# Minibinder substitutions against a YtkA-like domain-containing protein

The target is a YtkA-like domain-containing protein from a Gammaproteobacteria bacterium.

Target sequence: MYNLQSASPRQFIRVTCQLLLASWLVLAQFSGASGAAATPVLTGTTATGIRIEIYSDLDPLLINQIHTWYIRVLDANGAPLQAQMSISGGMPEHDHGMPTAPQITRQLDNGDYQLEGMRFHMPGLWQLLFELTINGAQETAVIDFRL

Starting minibinder sequence: DRLRRLMQEAYDAMLDEYRRTGSHDAMLRAFERFARRDRDLDRLYQRHLRAAGGKPSKAFHDLFVYLEQ

The predicted pose of the binder on its target:
Amino acid sequence: MYNLQSASPRQFIRVTCQLLLASWLVLAQFSGASGAAATPVLTGTTATGIRIEIYSDLDPLLINQIHTWYIRVLDANGAPLQAQMSISGGMPEHDHGMPTAPQITRQLDNGDYQLEGMRFHMPGLWQLLFELTINGAQETAVIDFRL
Amino acid sequence: DRLRRLMQEAYDAMLDEYRRTGSHDAMLRAFERFARRDRDLDRLYQRHLRAAGGKPSKAFHDLFVYLEQ
């Protein structure tokens, strides 16, 4: 029973890890090749037809997990817009705000705004207020969702 | 910190109750029952409850934010 100790476990583990890595690369290539856009977790629209799409690194949204959003702002034709934005929110049925103060920390190369520090600590109806400034004009969108 | 740990335990009990009942009122009562087990946490919650005009959901939110800082 001496011949098992020197050759088998490490070589088997290395081979298994290499195969799993190769499988992961193949799956990642297929996912990238699909060309399908990520699905926004939430959407909203201003009264003038400006559209907001929200993409989340936490999908589906879960209670009390700090996460990041990527905010896309579009005109009525789907073309990207530059916006200054302020995001606030809370639970209107329970008369309180958000447990955090999320901050836009950067704009990505594709124009999306990275919003860090999202957290929803209670189940129920949440209401978000997006206040946008676009070319000096002020716009608002209200987005309701249930968690 | 002991109060933050107890708050997390009370919060977990609250969410467990919501998963069982689907009731917002029931989950806040579960939080209150758990918090009553510790004198310091209960006193702190009751202070926030008074400041919130007796509204448990607002009191819980205010306490949650308070203990995070």
């Amino acid at each position: 029973m001496y011949n098992l100790q020197s050759a088998s476990p490490r070589q088997f583990i290395r081979v298994t890890c290499q195969l799993l890595l190769a499988s992961w690369l193949v799956l990642a290539q297929f996912s990238g090749a699909s060309g399908a856009a990520a699905t926004p977790v939430l959407t909203g629209t201003t009264a003038t037809g400006i559209r907001i799409e929200i993409y989340s690194d936490l999908d589906p949204l879960l209670i009390n997990q700090i996460h990041t959003w990527y905010i896309r702002v579009l005109d009525a034709n789907g073309a990207p817009l530059q916006a200054q934005m302020s995001i606030s929110g809370g639970m209107p049925e329970h008369d309180h705000g958000m447990p955090t103060a999320p901050q836009i920390t950067r704009q990505l190369d594709n124009g999306d705004y990275q919003l860090e520090g999202m957290r929803f600590h209670m189940p129920g109806l949440w209401q978000l207020l997006f206040e946008l400034t676009i070319n000096g004009a002020q716009e608002t969108a209200v987005i309701d969702f249930r968690l | 910190d002991r109060l933050r740990r107890l708050m997390q335990e009370a919060y977990d009990a609250m969410l467990d109750e919501y998963r069982r009942t689907g009731s917002h009122d029931a989950m806040l009562r579960a939080f209150e029952r758990f918090a009553r087990r510790d004198r310091d946490l209960d006193r702190l919650y009751q202070r926030h409850l008074r400041a919130a005009g007796g509204k448990p959901s607002k009191a819980f939110h205010d306490l949650f934010v308070y203990l995070e800082q």

All structures here are computer models, and the effects on binding are predicted from their interfaces rather than measured.

## Candidate 1: Glu68Asp

Glu68Asp ranks far lower than the starting design. Glu68, on the binder's fourth helix, forms a salt bridge with the target's Arg119, whereas the variant cannot be placed reliably on the target. Aspartate keeps the charge but is one methylene shorter, so it may lack the reach. The starting sequence remains the working design.

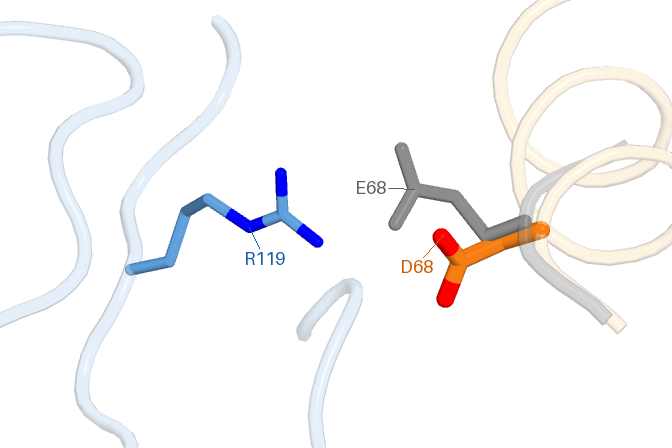
Glu68Asp overlaid on the earlier pose near target Arg119, with the old side chain in gray, the new one in orange and target residues in blue. These views use one predicted model apiece and draw its polar contacts as dashes; the text follows the consensus of the predictions, so the two can differ.

## Candidate 2: Phe60Tyr

With Phe60Tyr, the design ranks much lower. Phe60 lies in helix 4 against the target's Met122, a favorable pairing of aromatic ring and thioether. The variant has no dependable binding geometry, perhaps because the added hydroxyl finds neither room nor a polar partner.

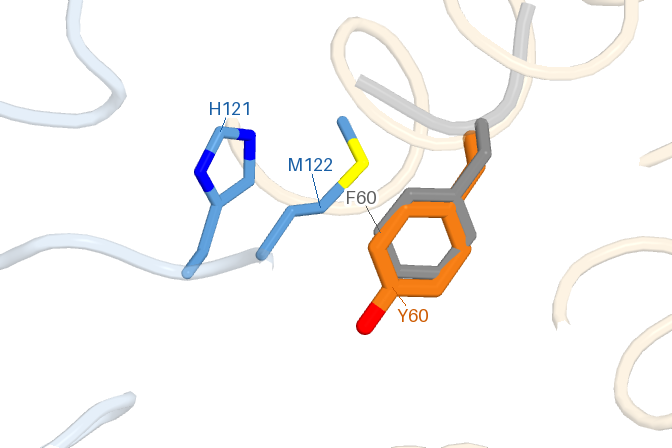
Phe60Tyr beside the target's His121 and Met122.

## Candidate 3: Met27Val and His61Leu

Together, Met27Val and His61Leu rank far lower. Met27 in helix 2 normally touches the target's Pro123. His61 in helix 4 nestles among the target's His96, Gly97, Met98 and His121, hydrogen-bonding to the last. Valine is shorter than methionine and leucine has no hydrogen-bonding side chain, so either could explain why the model finds no convincing complex.

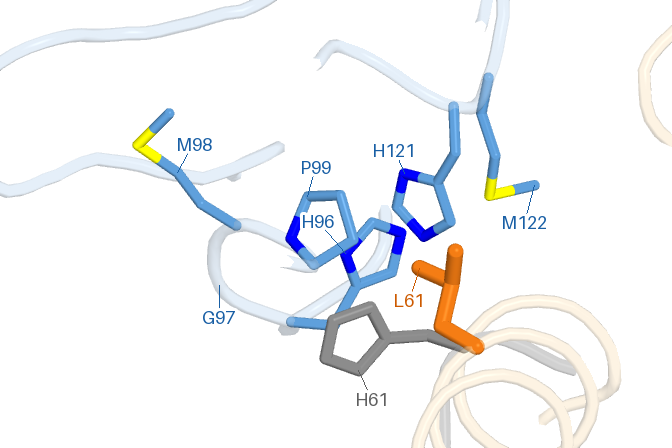
His61Leu superimposed on the earlier pose, near target residues His96 to Pro99, His121 and Met122.

## Candidate 4: Tyr18Leu and Ser57Asn

The candidate carrying Tyr18Leu and Ser57Asn also ranks much lower. In the working design, Tyr18 of helix 1 rests on the target's Pro123, and Ser57 of helix 4 meets the target's His94. The variant's placement is uncertain. Losing a ring against proline could be responsible, as could crowding by the larger asparagine.

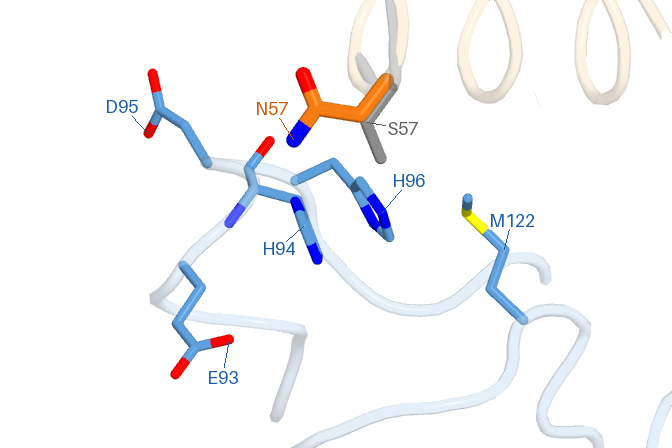
Ser57Asn laid onto the earlier pose, with the target's Glu93 to His96 and Met122.

## Candidate 5: His24Lys and Phe60Gly

Combining His24Lys with Phe60Gly gives a design that ranks far lower. His24, in helix 2, hydrogen-bonds to the target's His94 and, like Phe60, contacts the target's Met122. Both rings are now gone, one replaced by a flexible cation and the other by no side chain at all. Uncovering the methionine may explain the lack of a reliable pose, but the two effects cannot be separated.

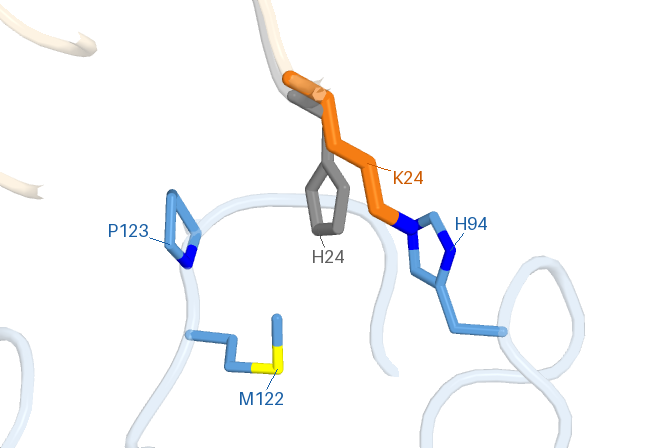
His24Lys in the earlier pose, alongside target His94, Met122 and Pro123.

## Candidate 6: His61Ser

His61Ser ranks lower. Serine preserves the hydrogen bond to the target's His121 and the contact with His96, but no longer reaches Gly97 or Met98. The binder's Tyr11 gains a packing contact with the target's His121. A small polar group seems to supply the hydrogen bond while leaving the site underfilled, and the working design keeps histidine.

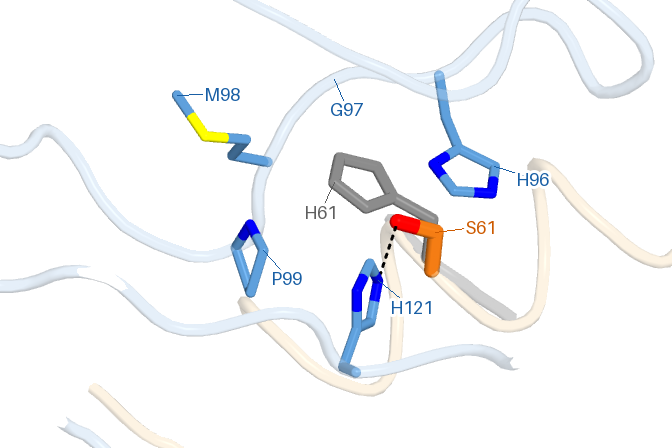
His61Ser near the target's His96 to Pro99 and His121.

## Candidate 7: Leu15Met

Leu15Met ranks higher and becomes the working design. This helix 1 position changes partners: leucine touches the target's Ile63, while methionine lies against Pro123. The binder's His61 also picks up the target's Pro99. An unbranched, flexible chain may adapt more easily to the nonpolar proline ring, which the binder's Tyr18 and Met27 already contact.

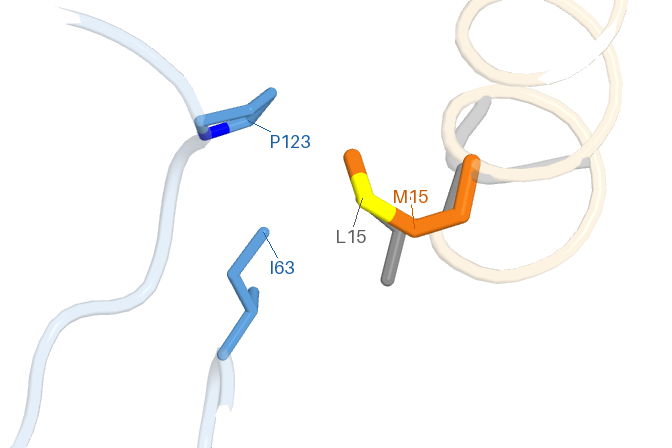
Leu15Met with the target's Ile63 and Pro123.

## Candidate 8: His61Lys

Against the new working design, His61Lys ranks far lower. Histidine contacts the target's His96, Met98, Pro99 and His121, but with lysine the model cannot settle on an arrangement. Although lysine can donate hydrogen bonds, its long chain and positive charge probably suit these largely uncharged surroundings poorly.

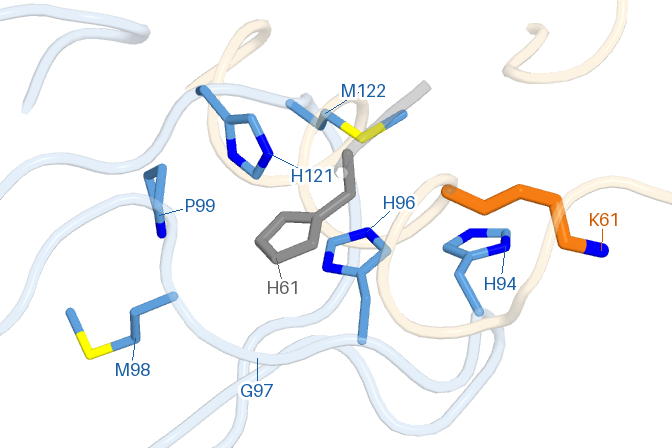
His61Lys overlaid on the earlier pose, among target His94, His96 to Pro99, His121 and Met122.

## Candidate 9: His61Met

The His61Met candidate ranks much lower. Methionine touches the target's His96, Gly97, Met98, Pro99 and His121, but the hydrogen bond to His121 disappears, and the binder's Phe64 loses contact with the target's Pro99 and Arg119.

Elsewhere, the binder's Met27 reaches the target's Met122, while its Ser57 hydrogen-bonds to the target's His96 and its Lys58 touches the same residue. These gains apparently do not compensate. Since serine kept the His121 bond and suffered less in its own comparison, that bond may matter more than filling the space.

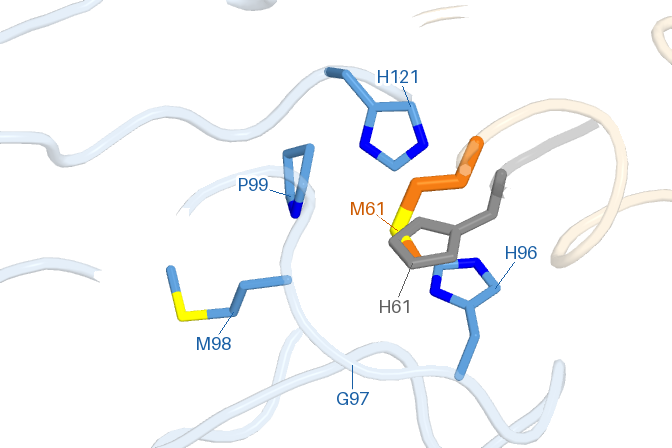
His61Met against the target's His96 to Pro99 and His121.

## Candidate 10: His24Tyr and His61Met

Paired, His24Tyr and His61Met rank far lower. Tyr24 retains the target's His94 and Met122 and adds Met91, though without histidine's hydrogen bond. The binder's Met14 and Met27 also reach the target's Met122. Met61 again lacks the bond to the target's His121, and Phe64 again loses Pro99 and Arg119. His61Met alone causes a large drop, so this result says little about Tyr24.

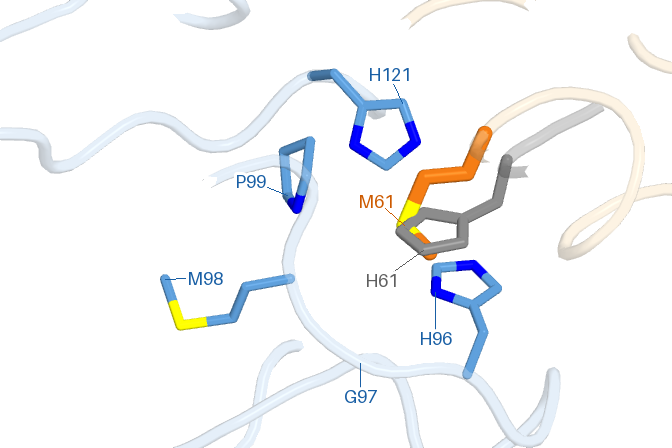
His61Met in the double variant, with target His96 to Pro99 and His121.

## Candidate 11: Tyr18His and His24Tyr

Tyr18His with His24Tyr ranks higher, and both enter the working design alongside Met15. His18 keeps a ring against the target's Pro123. Tyr24 gives up the hydrogen bond to the target's His94 but still contacts that residue and Met122, and the binder's Met14 now touches Met122 too. Better enclosure of this methionine is a plausible reason, although this comparison cannot assign the gain to either substitution.

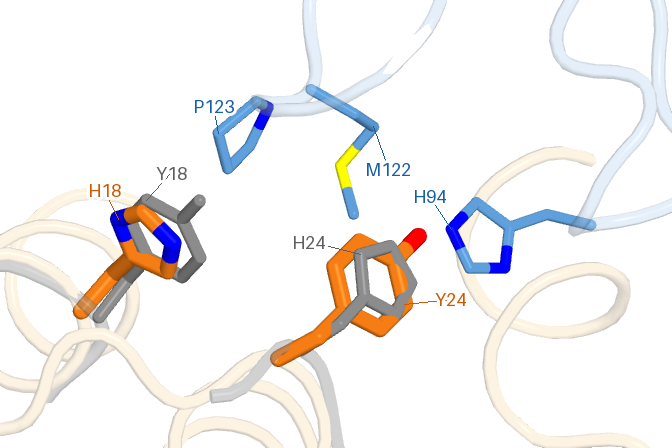
His24Tyr and Tyr18His beside the target's His94, Met122 and Pro123.

## Candidate 12: His61Trp and Glu68Asp

A candidate with His61Trp and Glu68Asp ranks much lower. In the working design, His61 now hydrogen-bonds to both His96 and His121 of the target, and Glu68 pairs with the target's Arg119. The variant yields no trustworthy complex. Tryptophan may be too bulky, but Glu68Asp had the same effect by itself earlier, so the indole cannot be judged separately.

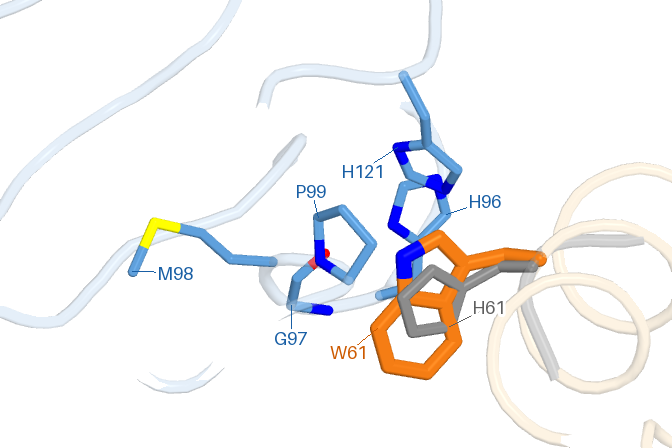
His61Trp superimposed on the earlier pose, near target His96 to Pro99 and His121.

## Candidate 13: His18Tyr and Phe60Ile

Introducing His18Tyr and Phe60Ile makes the design rank lower. Each position keeps its target partner, Pro123 and Met122 respectively, but the binder's Tyr24 shifts from Met122 to Pro123. Branched isoleucine may fit the methionine less well than a flat ring does, though the simultaneous change at position 18 leaves this tentative.

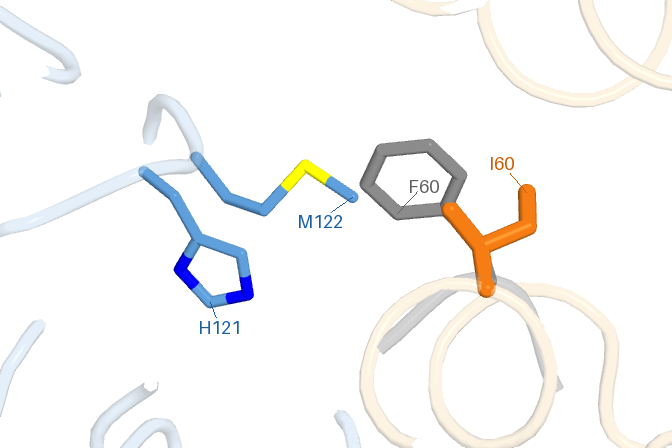
Phe60Ile next to the target's His121 and Met122.

## Candidate 14: Glu68Arg

Glu68Arg ranks far lower. It puts a positive charge where glutamate formed the salt bridge to the target's Arg119, and the binder's position becomes uncertain. Repulsion is a likely cause. Taken with the aspartate result, this suggests that the site needs both a negative charge and enough length to deliver it.

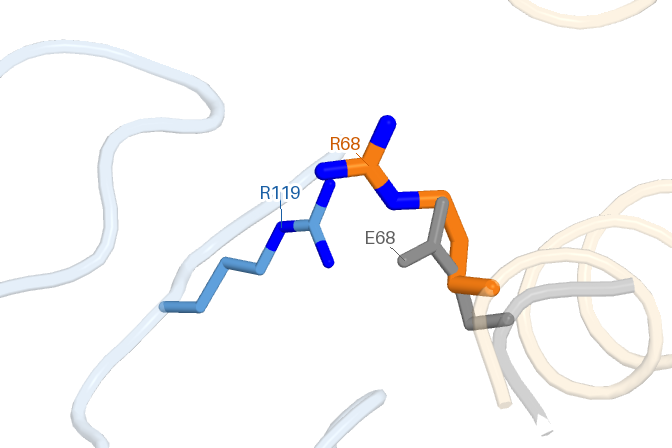
Glu68Arg laid onto the earlier pose beside target Arg119.

## Candidate 15: Ser57Gly

With Ser57Gly the design ranks higher, and the substitution is carried forward. Serine sat against the target's His94, while glycine only grazes His94 and His96. The neighboring binder residue, Lys58, gains contact with the target's Asp95. Glycine usually costs helix stability, but here removing the side chain may let this end of helix 4 settle more comfortably against the target.

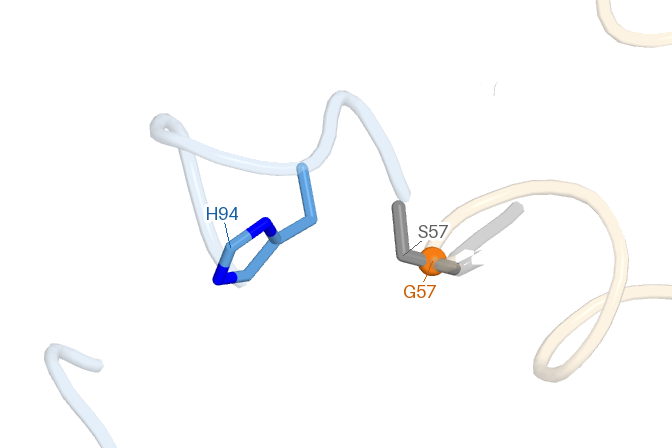
Ser57Gly near the target's His94.

## Candidate 16: Phe64Tyr

Phe64Tyr ranks about level with the working design. The binder's Phe64, in helix 4, lies against the target's Pro99, Arg119 and His121. Tyrosine keeps Pro99 and His121 and forms hydrogen bonds to the target's Asn64 and Arg119. These may merely repay the cost of taking the hydroxyl out of water. Phenylalanine stays.

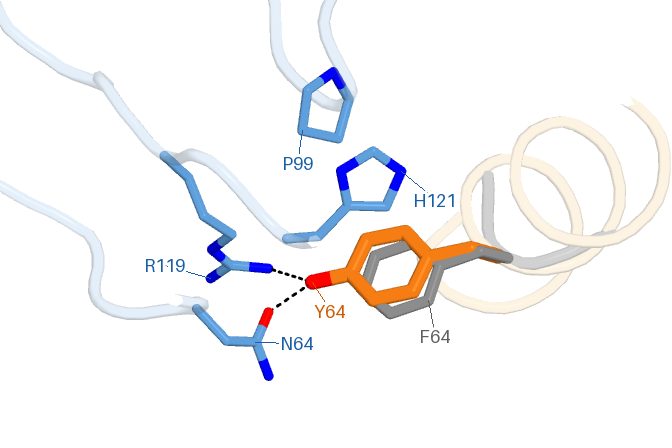
Phe64Tyr with the target's Asn64, Pro99, Arg119 and His121.

## Candidate 17: His18Tyr

His18Tyr leaves the ranking essentially unchanged, and histidine is retained. Either ring rests on the target's Pro123, and with tyrosine the binder's Met15 also touches the target's Ile63. This indifference suggests that Tyr24 supplied the gain in candidate 11 and Ile60 the loss in candidate 13, although both of those were tested before Gly57 was introduced.

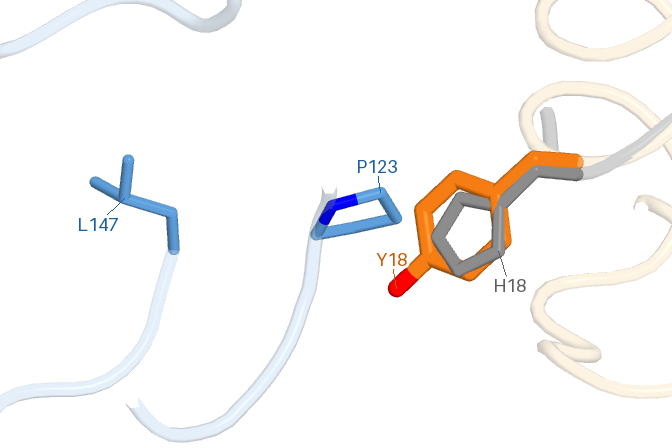
His18Tyr beside the target's Pro123 and Leu147.

## Candidate 18: Leu28Phe

The Leu28Phe variant ranks lower. Leu28 in helix 2 only skims the target's Met122, whereas phenylalanine contacts both Met122 and His94. However, the binder's Met14, Tyr24 and Met27 all lose Met122, and Tyr24 moves against the target's Pro123, hydrogen-bonding to the backbone there and at Gly124. The new ring appears to displace a well-fitted cluster, and the new bonds do not make up for it.

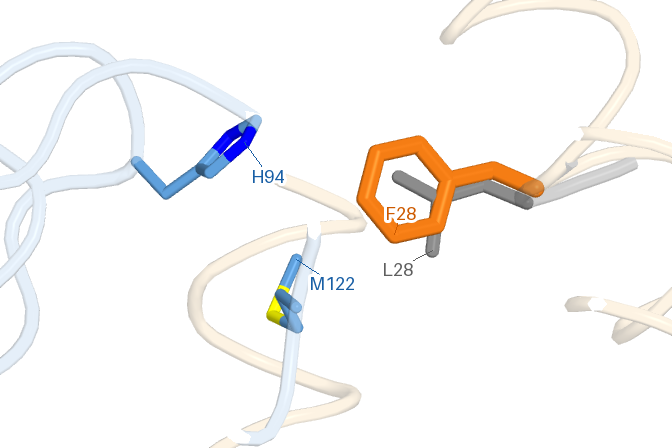
Leu28Phe alongside the target's His94 and Met122.

## Candidate 19: His61Met

In this working design, His61Met ranks far lower. Methionine keeps histidine's target neighbors and adds Gly97, but forfeits the hydrogen bonds to His96 and His121. The binder's Phe64 again separates from the target's Pro99 and Arg119. Its Lys58 trades the target's Asp95 for His96, and its Tyr24 reaches the target's Met91. The improvements made elsewhere evidently do not relieve the dependence on His61.

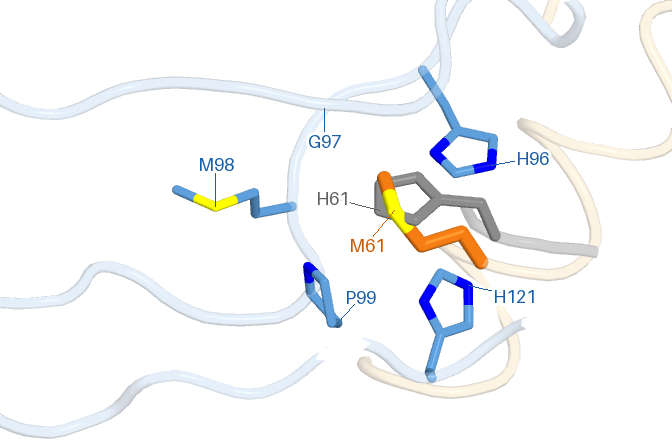
His61Met among target residues His96 to Pro99 and His121.

## The resulting design

The best design is candidate 15, which carries Leu15Met, Tyr18His, His24Tyr and Ser57Gly. It ranks far higher than the starting design, and its interface is modelled with confidence.

Final sequence: DRLRRLMQEAYDAMMDEHRRTGSYDAMLRAFERFARRDRDLDRLYQRHLRAAGGKPGKAFHDLFVYLEQ

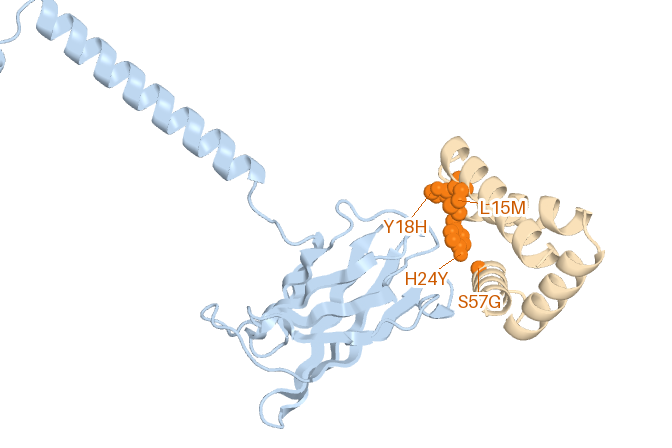
The final complex, with the target in pale blue, the binder in pale orange and the side chains that differ from the start as orange spheres.

## What this target wants from a binder

The predictions favor two polar anchors on helix 4. Histidine at position 61 combines a compact ring with hydrogen bonds to the target's His96 and His121; serine ranks lower, and methionine and lysine far lower. Glutamate at 68 reaches the target's Arg119, and neither a shorter acid nor a reversed charge is tolerated. Between them, position 64 accepts phenylalanine or tyrosine against the target's Pro99 and His121.

Around the target's Met122 and Pro123, the models favor fitted nonpolar and aromatic surfaces. The binder's Phe60, Tyr24, Met14 and Met27 enclose Met122, while Met15, Met27 and a histidine or tyrosine at 18 cover Pro123. Glycine is preferred to serine at 57, beside the target's His94. The binder's Tyr11 bonds to the backbone of the target's His121, and its Lys55 forms a salt bridge with the target's Asp95, but neither was varied, so their importance is untested.

The predictions argue against a hydroxyl on the ring at 60, probably against isoleucine there, and against aromatic bulk at 28. They also discourage adding contacts at the expense of His61's hydrogen bonds or the existing cluster around the target's Met122.